Designing a minibinder against a Liquorilactobacillus FeS cluster biogenesis protein

The starting design is a helical, 90-residue minibinder that lies against a loop-rich face of its target, an FeS cluster biogenesis domain-containing protein from Liquorilactobacillus.

Target sequence: MFLKITPAVQKRLNKYLKQPALKVLLNFDDGVGLYSRVQATCSLEVNFNLIIVNSSADLTDFDSQVNTSMGSFLIKGYSKEFLDEKNRLFLTKFGSLCLTGDRTGLIANNLPIIDLSQTTEKPKIGLEPIDEIAN

Starting design: GLDPELKRSIREIGRETGASEERVEGVIGEAERLGLNAAEFADYLQEAVAAAQSDPENPLSEEEMRFYRRARFLLKIEAENEELFREFNQ

Residues belong to the binder unless marked as the target's. Helix 4 makes most of the contacts: Phe73 sits among target Phe28, Val46, Phe48 and Phe82, while Arg69 and Asn81 hydrogen-bond to the backbone of target loops. Helix 3 rests against target Cys42 and Leu44, and helix 1 places Glu16 near the similarly charged target Glu81.

All structures and outcomes here are model predictions, untested by experiment. Each trial modifies the current lead, initially the starting design, and is compared with it.

1. What happens with Tyr68→Phe, Leu74→Arg and Phe85→Arg? Prediction: computed binding goes up, and all three carry forward. Phe68 lies against target Leu44 as the tyrosine did, position 74 still only grazes target Phe82, and position 85 has no lasting contact. Arg70 gains a salt bridge to target Glu81. Added positive charge may suit this acidic neighbourhood, though no substitution is tested alone.

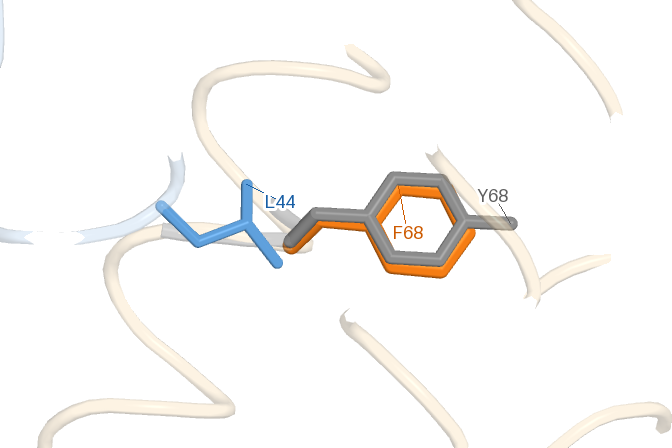
Tyr68→Phe, with the old side chain in gray, the new one in orange and target Leu44 in blue. Here and below, any dashes link polar atoms that lie close in one sampled model; only those that persist from model to model count as bonds in the text.

2. What does Ser9→Arg do by itself? Prediction: the modelled interaction gets stronger, making this the current lead. On helix 1, serine had no steady partner, whereas the long, positive arginine forms a salt bridge with target Glu81, the likely source of the gain. Ile13 also settles against target Phe82, and Arg70 switches its salt bridge to target Asp30.

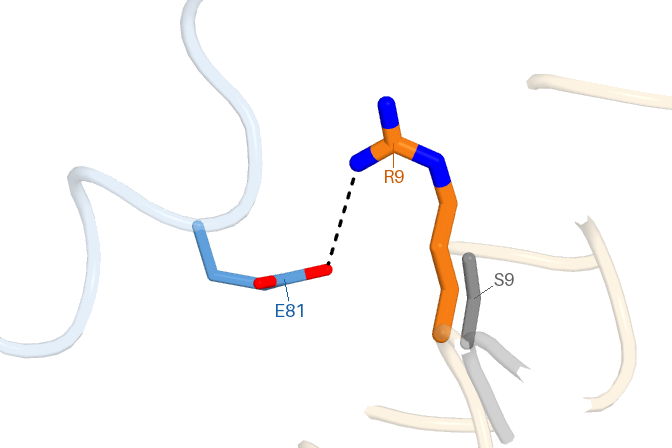
Ser9→Arg beside target Glu81.

3. How do Arg9→Lys, Arg69→Glu and Glu80→Ala fare? Prediction: the variant ranks far lower and is dropped. It cannot be placed reliably on the target, so its contacts are unknown. Arg69 had hydrogen-bonded to the backbone of target Gln39 and Ser43. Glutamate cannot donate such bonds and might repel target Asp30, although the other substitutions may contribute.

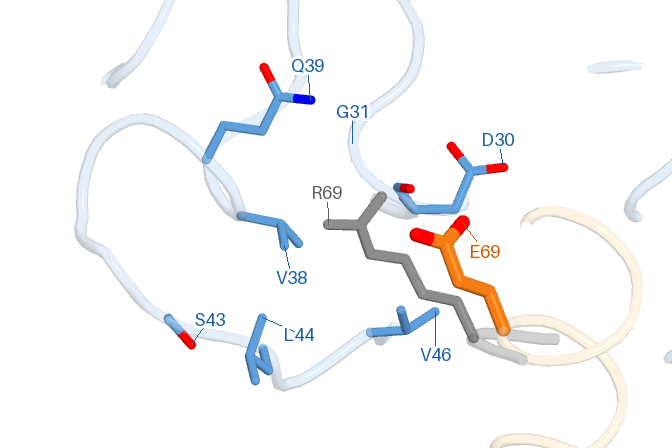
Arg69→Glu with target Asp30, Gln39, Ser43, Leu44 and Val46.

4. What follows from Gln53→Tyr, Phe68→Met and Arg74→Ser? Prediction: computed binding goes down, and the current lead stays. Tyr53 touches target Thr41 as well as Cys42, and Met68 still meets target Leu44. However, Ser74 loses arginine's salt bridge and backbone hydrogen bond to target Glu81, and Arg9's bridge disappears too. These losses plausibly outweigh the added packing.

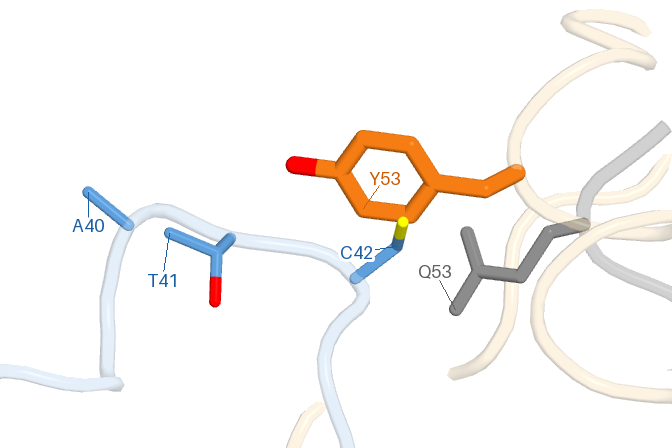
Gln53→Tyr with target Ala40, Thr41 and Cys42.

5. What about Ile13→Met, Lys76→Glu and Ile77→Leu? Prediction: the set is expected to hurt greatly and is discarded. Met13 keeps isoleucine's partners, but Glu76 gives up a salt bridge to target Glu45. Leu77 trades target Ile107 for Thr104, and Asn81 loses its hydrogen bond to that threonine's backbone. Both the charge reversal and the altered packing could be responsible.

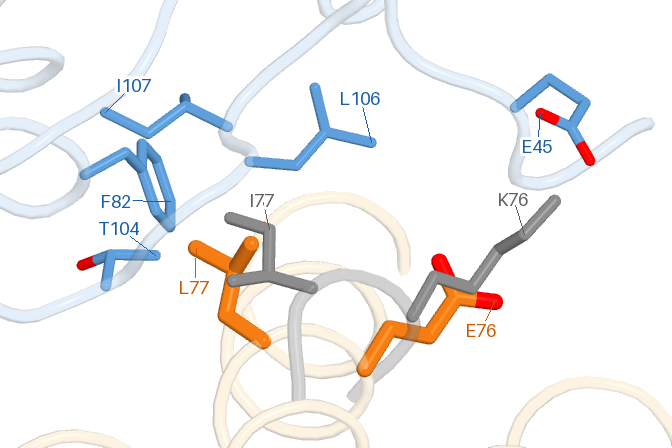
Ile77→Leu and Lys76→Glu with target Glu45, Phe82, Thr104, Leu106 and Ile107.

6. Where do Glu12→Asn, Arg69→Pro and Phe73→Tyr leave the design? Prediction: it ranks about the same, and none is kept. Position 12 still just brushes target Glu81. Pro69 retains contact with target Leu44 but loses arginine's backbone hydrogen bonds, while Tyr73 preserves the ring's packing and adds a bond to the backbone of target Ile107. Gains may offset losses, and Arg69 appears replaceable in this combination.

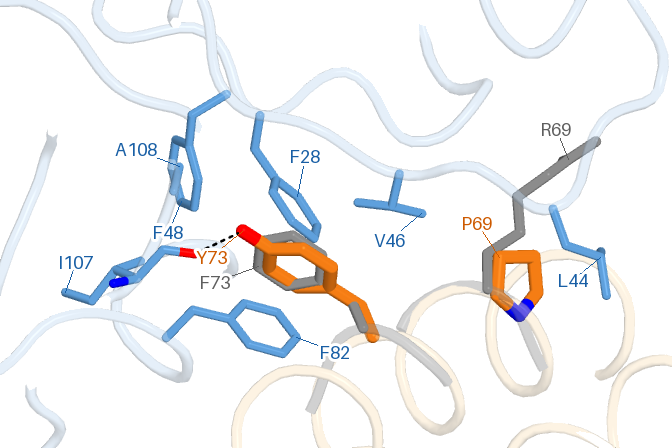
Phe73→Tyr and Arg69→Pro with target Phe28, Leu44, Val46, Phe48, Phe82 and Ile107.

7. What if Phe73→Tyr comes with Arg70→Pro and Arg74→Pro? Prediction: the variant badly underperforms in silico and is set aside. No dependable binding arrangement emerges. Arg70 had paired with target Asp30, and Arg74 with target Glu81. Since Tyr73 is tolerated in trial 6, suspicion falls on the prolines, which remove those side chains and may distort helix 4.

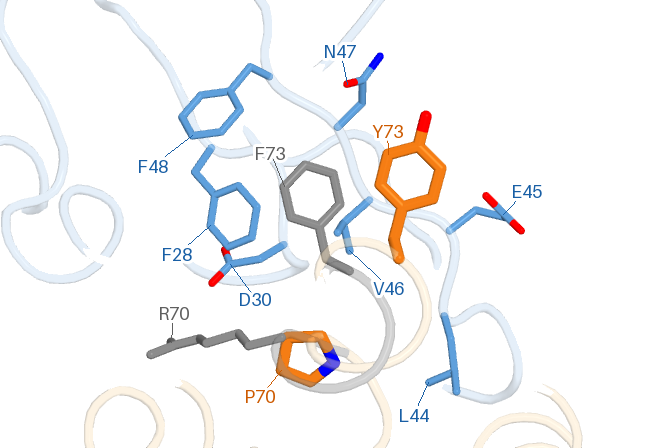
Phe73→Tyr and Arg70→Pro laid onto the earlier design's pose, near target Phe28, Asp30, Val46 and Phe48.

8. What is the effect of Glu12→Arg, Ala52→Met and Arg72→Tyr? Prediction: the variant ranks higher and becomes the current lead. Arg12 turns a glancing contact with target Glu81 into a salt bridge, although Arg74 loses its own. Tyr72 stays on target Leu44 and replaces a salt bridge to target Glu45 with packing and a hydrogen bond. Position 52 has no stable contact either way, so the other two are likelier contributors.

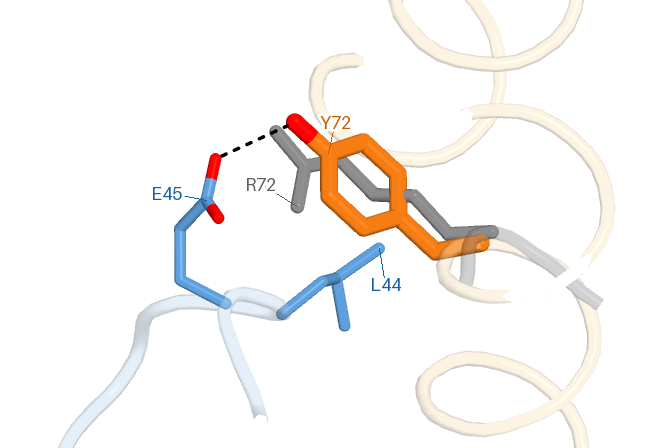
Arg72→Tyr beside target Leu44 and Glu45.

9. How does the design respond to Glu62→Gly, Tyr72→Phe and Glu80→Asp? Prediction: computed binding holds level, and the current lead remains. Position 62 stays out of steady contact, and Asp80 packs against target Leu106, which glutamate only skimmed. Phe72 keeps the packing on target Leu44 and Glu45 without the hydrogen bond, suggesting that the ring matters more than its hydroxyl.

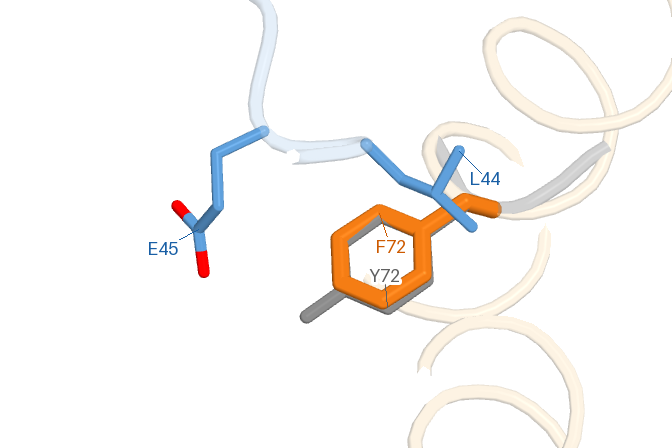
Tyr72→Phe beside target Leu44 and Glu45.

10. What comes of Gln53→Phe, Tyr72→Lys and Ile77→Val? Prediction: the modelled interaction gets weaker, so none carries forward. Phe53 adds contact with target Thr41. Lys72 loses the contacts with target Glu45 and forms no salt bridge despite its charge, while the shorter Val77 keeps target Ile107 but no longer reaches target Phe82. Thinner packing along helix 4 is a reasonable explanation.

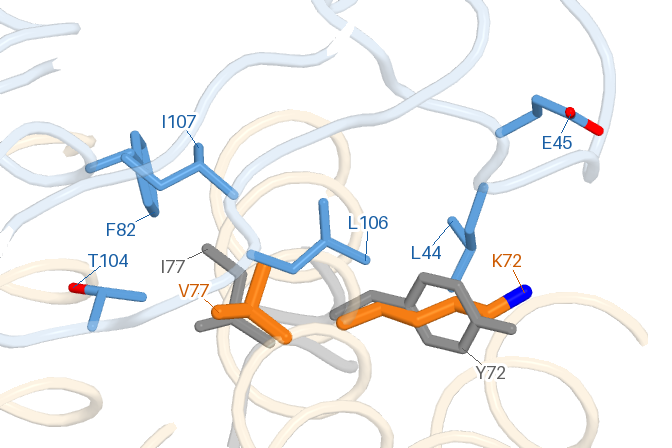
Ile77→Val and Tyr72→Lys with target Leu44, Glu45, Phe82 and Ile107.

11. What do Glu16→Ile, Met65→Ile and Asn81→Tyr bring? Prediction: the variant ranks lower and is dropped. Ile16 removes a negative charge near target Glu81, and Ile65 loses only a faint touch on target Leu44. Tyr81 gives up asparagine's hydrogen bonds to the backbone of target Thr104 and Leu106, along with its packing. A small amide probably fits this loop better than a bulky ring.

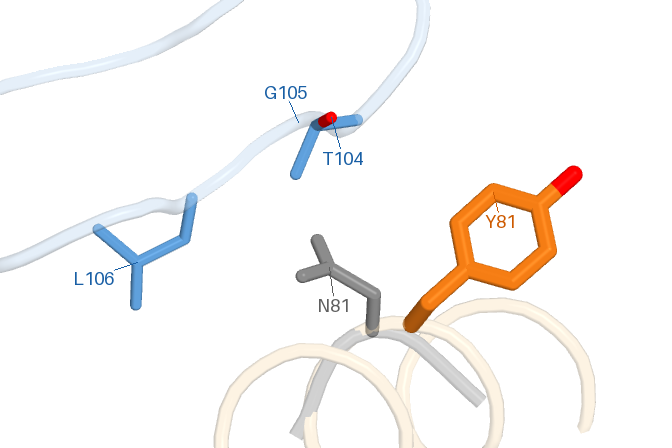
Asn81→Tyr with target Thr104, Gly105 and Leu106.

12. How does Glu80→Val fare alone? Prediction: the rank is essentially unchanged, and Glu80 stays. Valine rests on target Leu106, which glutamate hardly met, and Arg70 gains a hydrogen bond to target Tyr78. These added contacts bring no clear computed benefit.

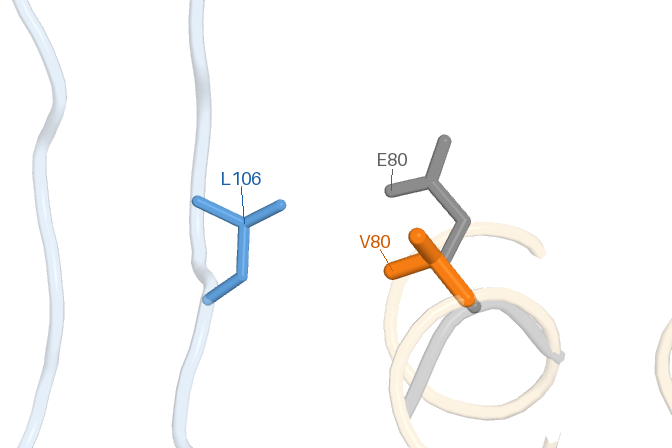
Glu80→Val beside target Leu106.

13. What happens with Glu16→Lys, Val49→Glu and Phe73→Asn? Prediction: computed binding goes down sharply, and the set is rejected. The model finds no trustworthy complex. Val49 had covered target Leu44, and Phe73 had filled the hydrophobic patch around target Phe28 and Phe48. Charged or small polar side chains probably suit these surfaces poorly, though the effects cannot be separated.

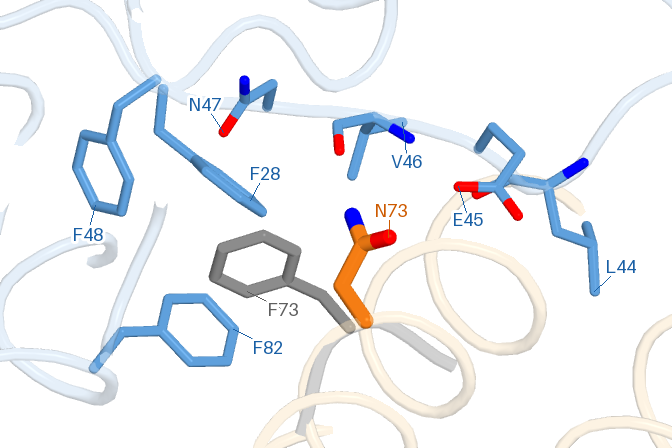
Phe73→Asn laid onto the earlier design's pose, near target Phe28, Val46, Phe48 and Phe82.

14. What about Arg70→Lys, Phe73→Leu and Ile77→Leu? Prediction: the variant ranks far lower, leaving the current lead in place. Its position on the target is uncertain. The original residues together covered target Phe28, Phe82 and Ile107. Each substitution preserves charge or hydrophobicity, so side-chain shape seems to matter somewhere in this group.

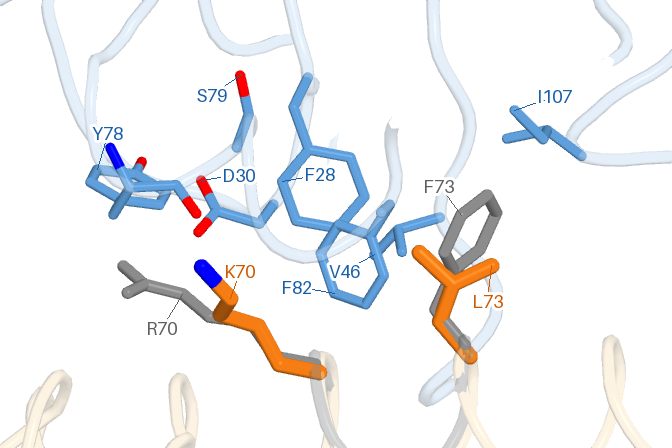
Phe73→Leu and Arg70→Lys laid onto the earlier design's pose, near target Phe28, Asp30, Tyr78 and Phe82.

15. What follows from Arg12→Lys, Phe68→Ile and Arg70→Phe? Prediction: the modelled interaction gets much weaker, and none is kept. Lys12 still pairs with target Glu81, and Ile68 still touches target Leu44. Phe70 retains arginine's aromatic neighbours but puts a nonpolar ring against target Asp30 in place of a salt bridge. That may be costly, as may Ile13 and Ile77 losing contact with target Phe82.

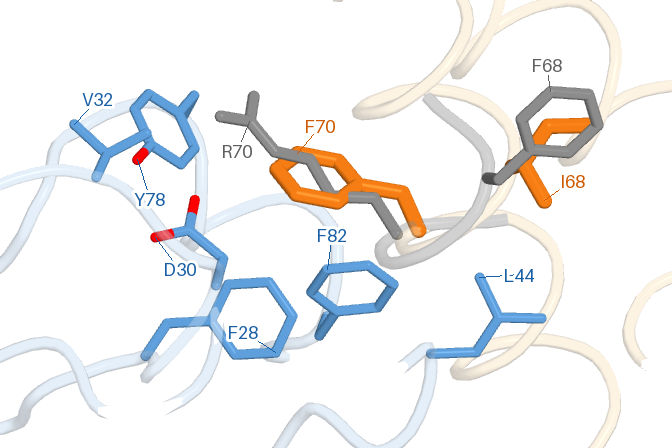
Arg70→Phe and Phe68→Ile with target Phe28, Asp30, Leu44, Tyr78 and Phe82.

16. Where do Gln53→Tyr, Phe68→Val and Asn81→Ala take the design? Prediction: it underperforms in silico, and the set is discarded. Positions 53 and 68 keep their partners, target Cys42 and Leu44. Ala81 cannot make asparagine's hydrogen bonds to the target backbone, and Tyr72 loses hold of target Glu45. As in trial 11, the result points toward Asn81 without isolating it.

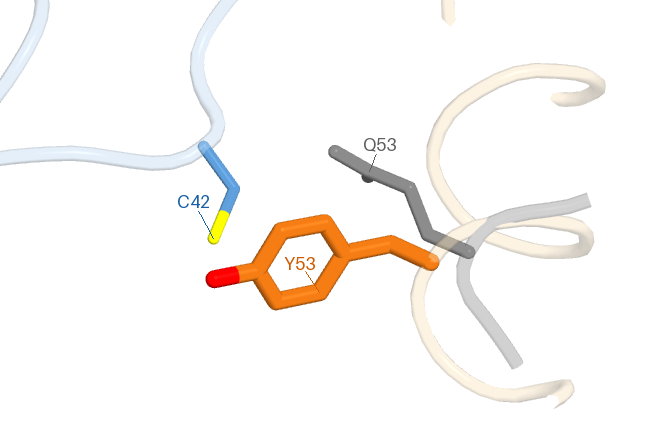
Gln53→Tyr beside target Cys42.

17. What does Glu16→Asp do by itself? Prediction: computed binding is about the same, and Glu16 stays. The shorter side chain still places a negative charge near target Glu81, so any repulsion presumably persists.

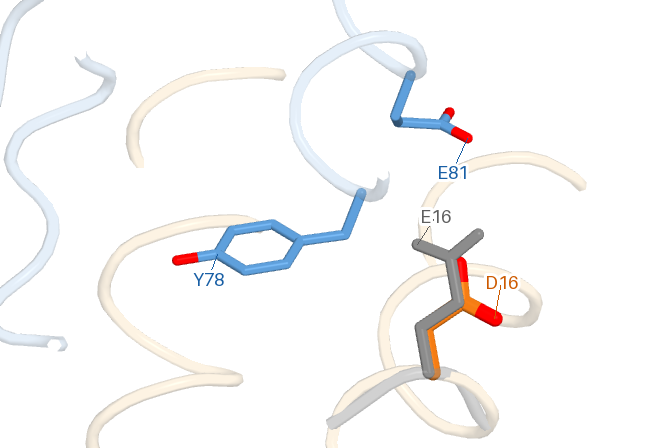
Glu16→Asp with target Tyr78 and Glu81.

The best design overall comes from trial 8. It carries Ser9→Arg, Glu12→Arg, Ala52→Met, Tyr68→Phe, Arg72→Tyr, Leu74→Arg and Phe85→Arg, ranks far higher than the start, and has a confidently predicted interface.

Final design: GLDPELKRRIRRIGRETGASEERVEGVIGEAERLGLNAAEFADYLQEAVAAMQSDPENPLSEEEMRFFRRAYFRLKIEAENEELRREFNQ

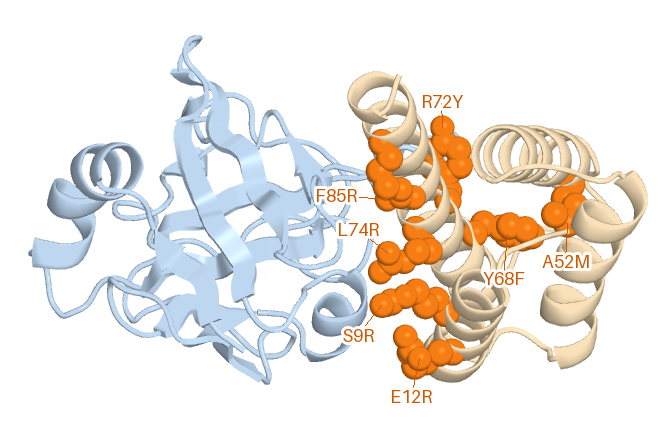
The whole final complex, with the target pale blue, the binder pale orange and side chains that differ from the start as orange spheres.

For this target, the predictions favor a hydrophobic centre on helix 4: an aromatic ring at 73 among target Phe28, Val46, Phe48 and Phe82, and isoleucine at 77 spanning target Phe82 and Ile107. Beside it, they favor Val49 and aromatic rings at 68 and 72 around target Leu44.

Around that centre, they favor arginines at 9, 12 and 74 facing target Glu81, Arg70 paired with target Asp30, and Asn81 bonded to the backbone of target Thr104 and Leu106. Only Arg9 shows a benefit in isolation; the other preferences are inferred from combined substitutions. Position 80 tolerates acidic or nonpolar side chains.

The changes to avoid, also judged from combinations, are glutamate at 49, 69 or 76, prolines at 70 and 74, nonaromatic residues at 73, and replacements for Arg70, Ile77 or Asn81, even chemically similar ones at 70 and 77.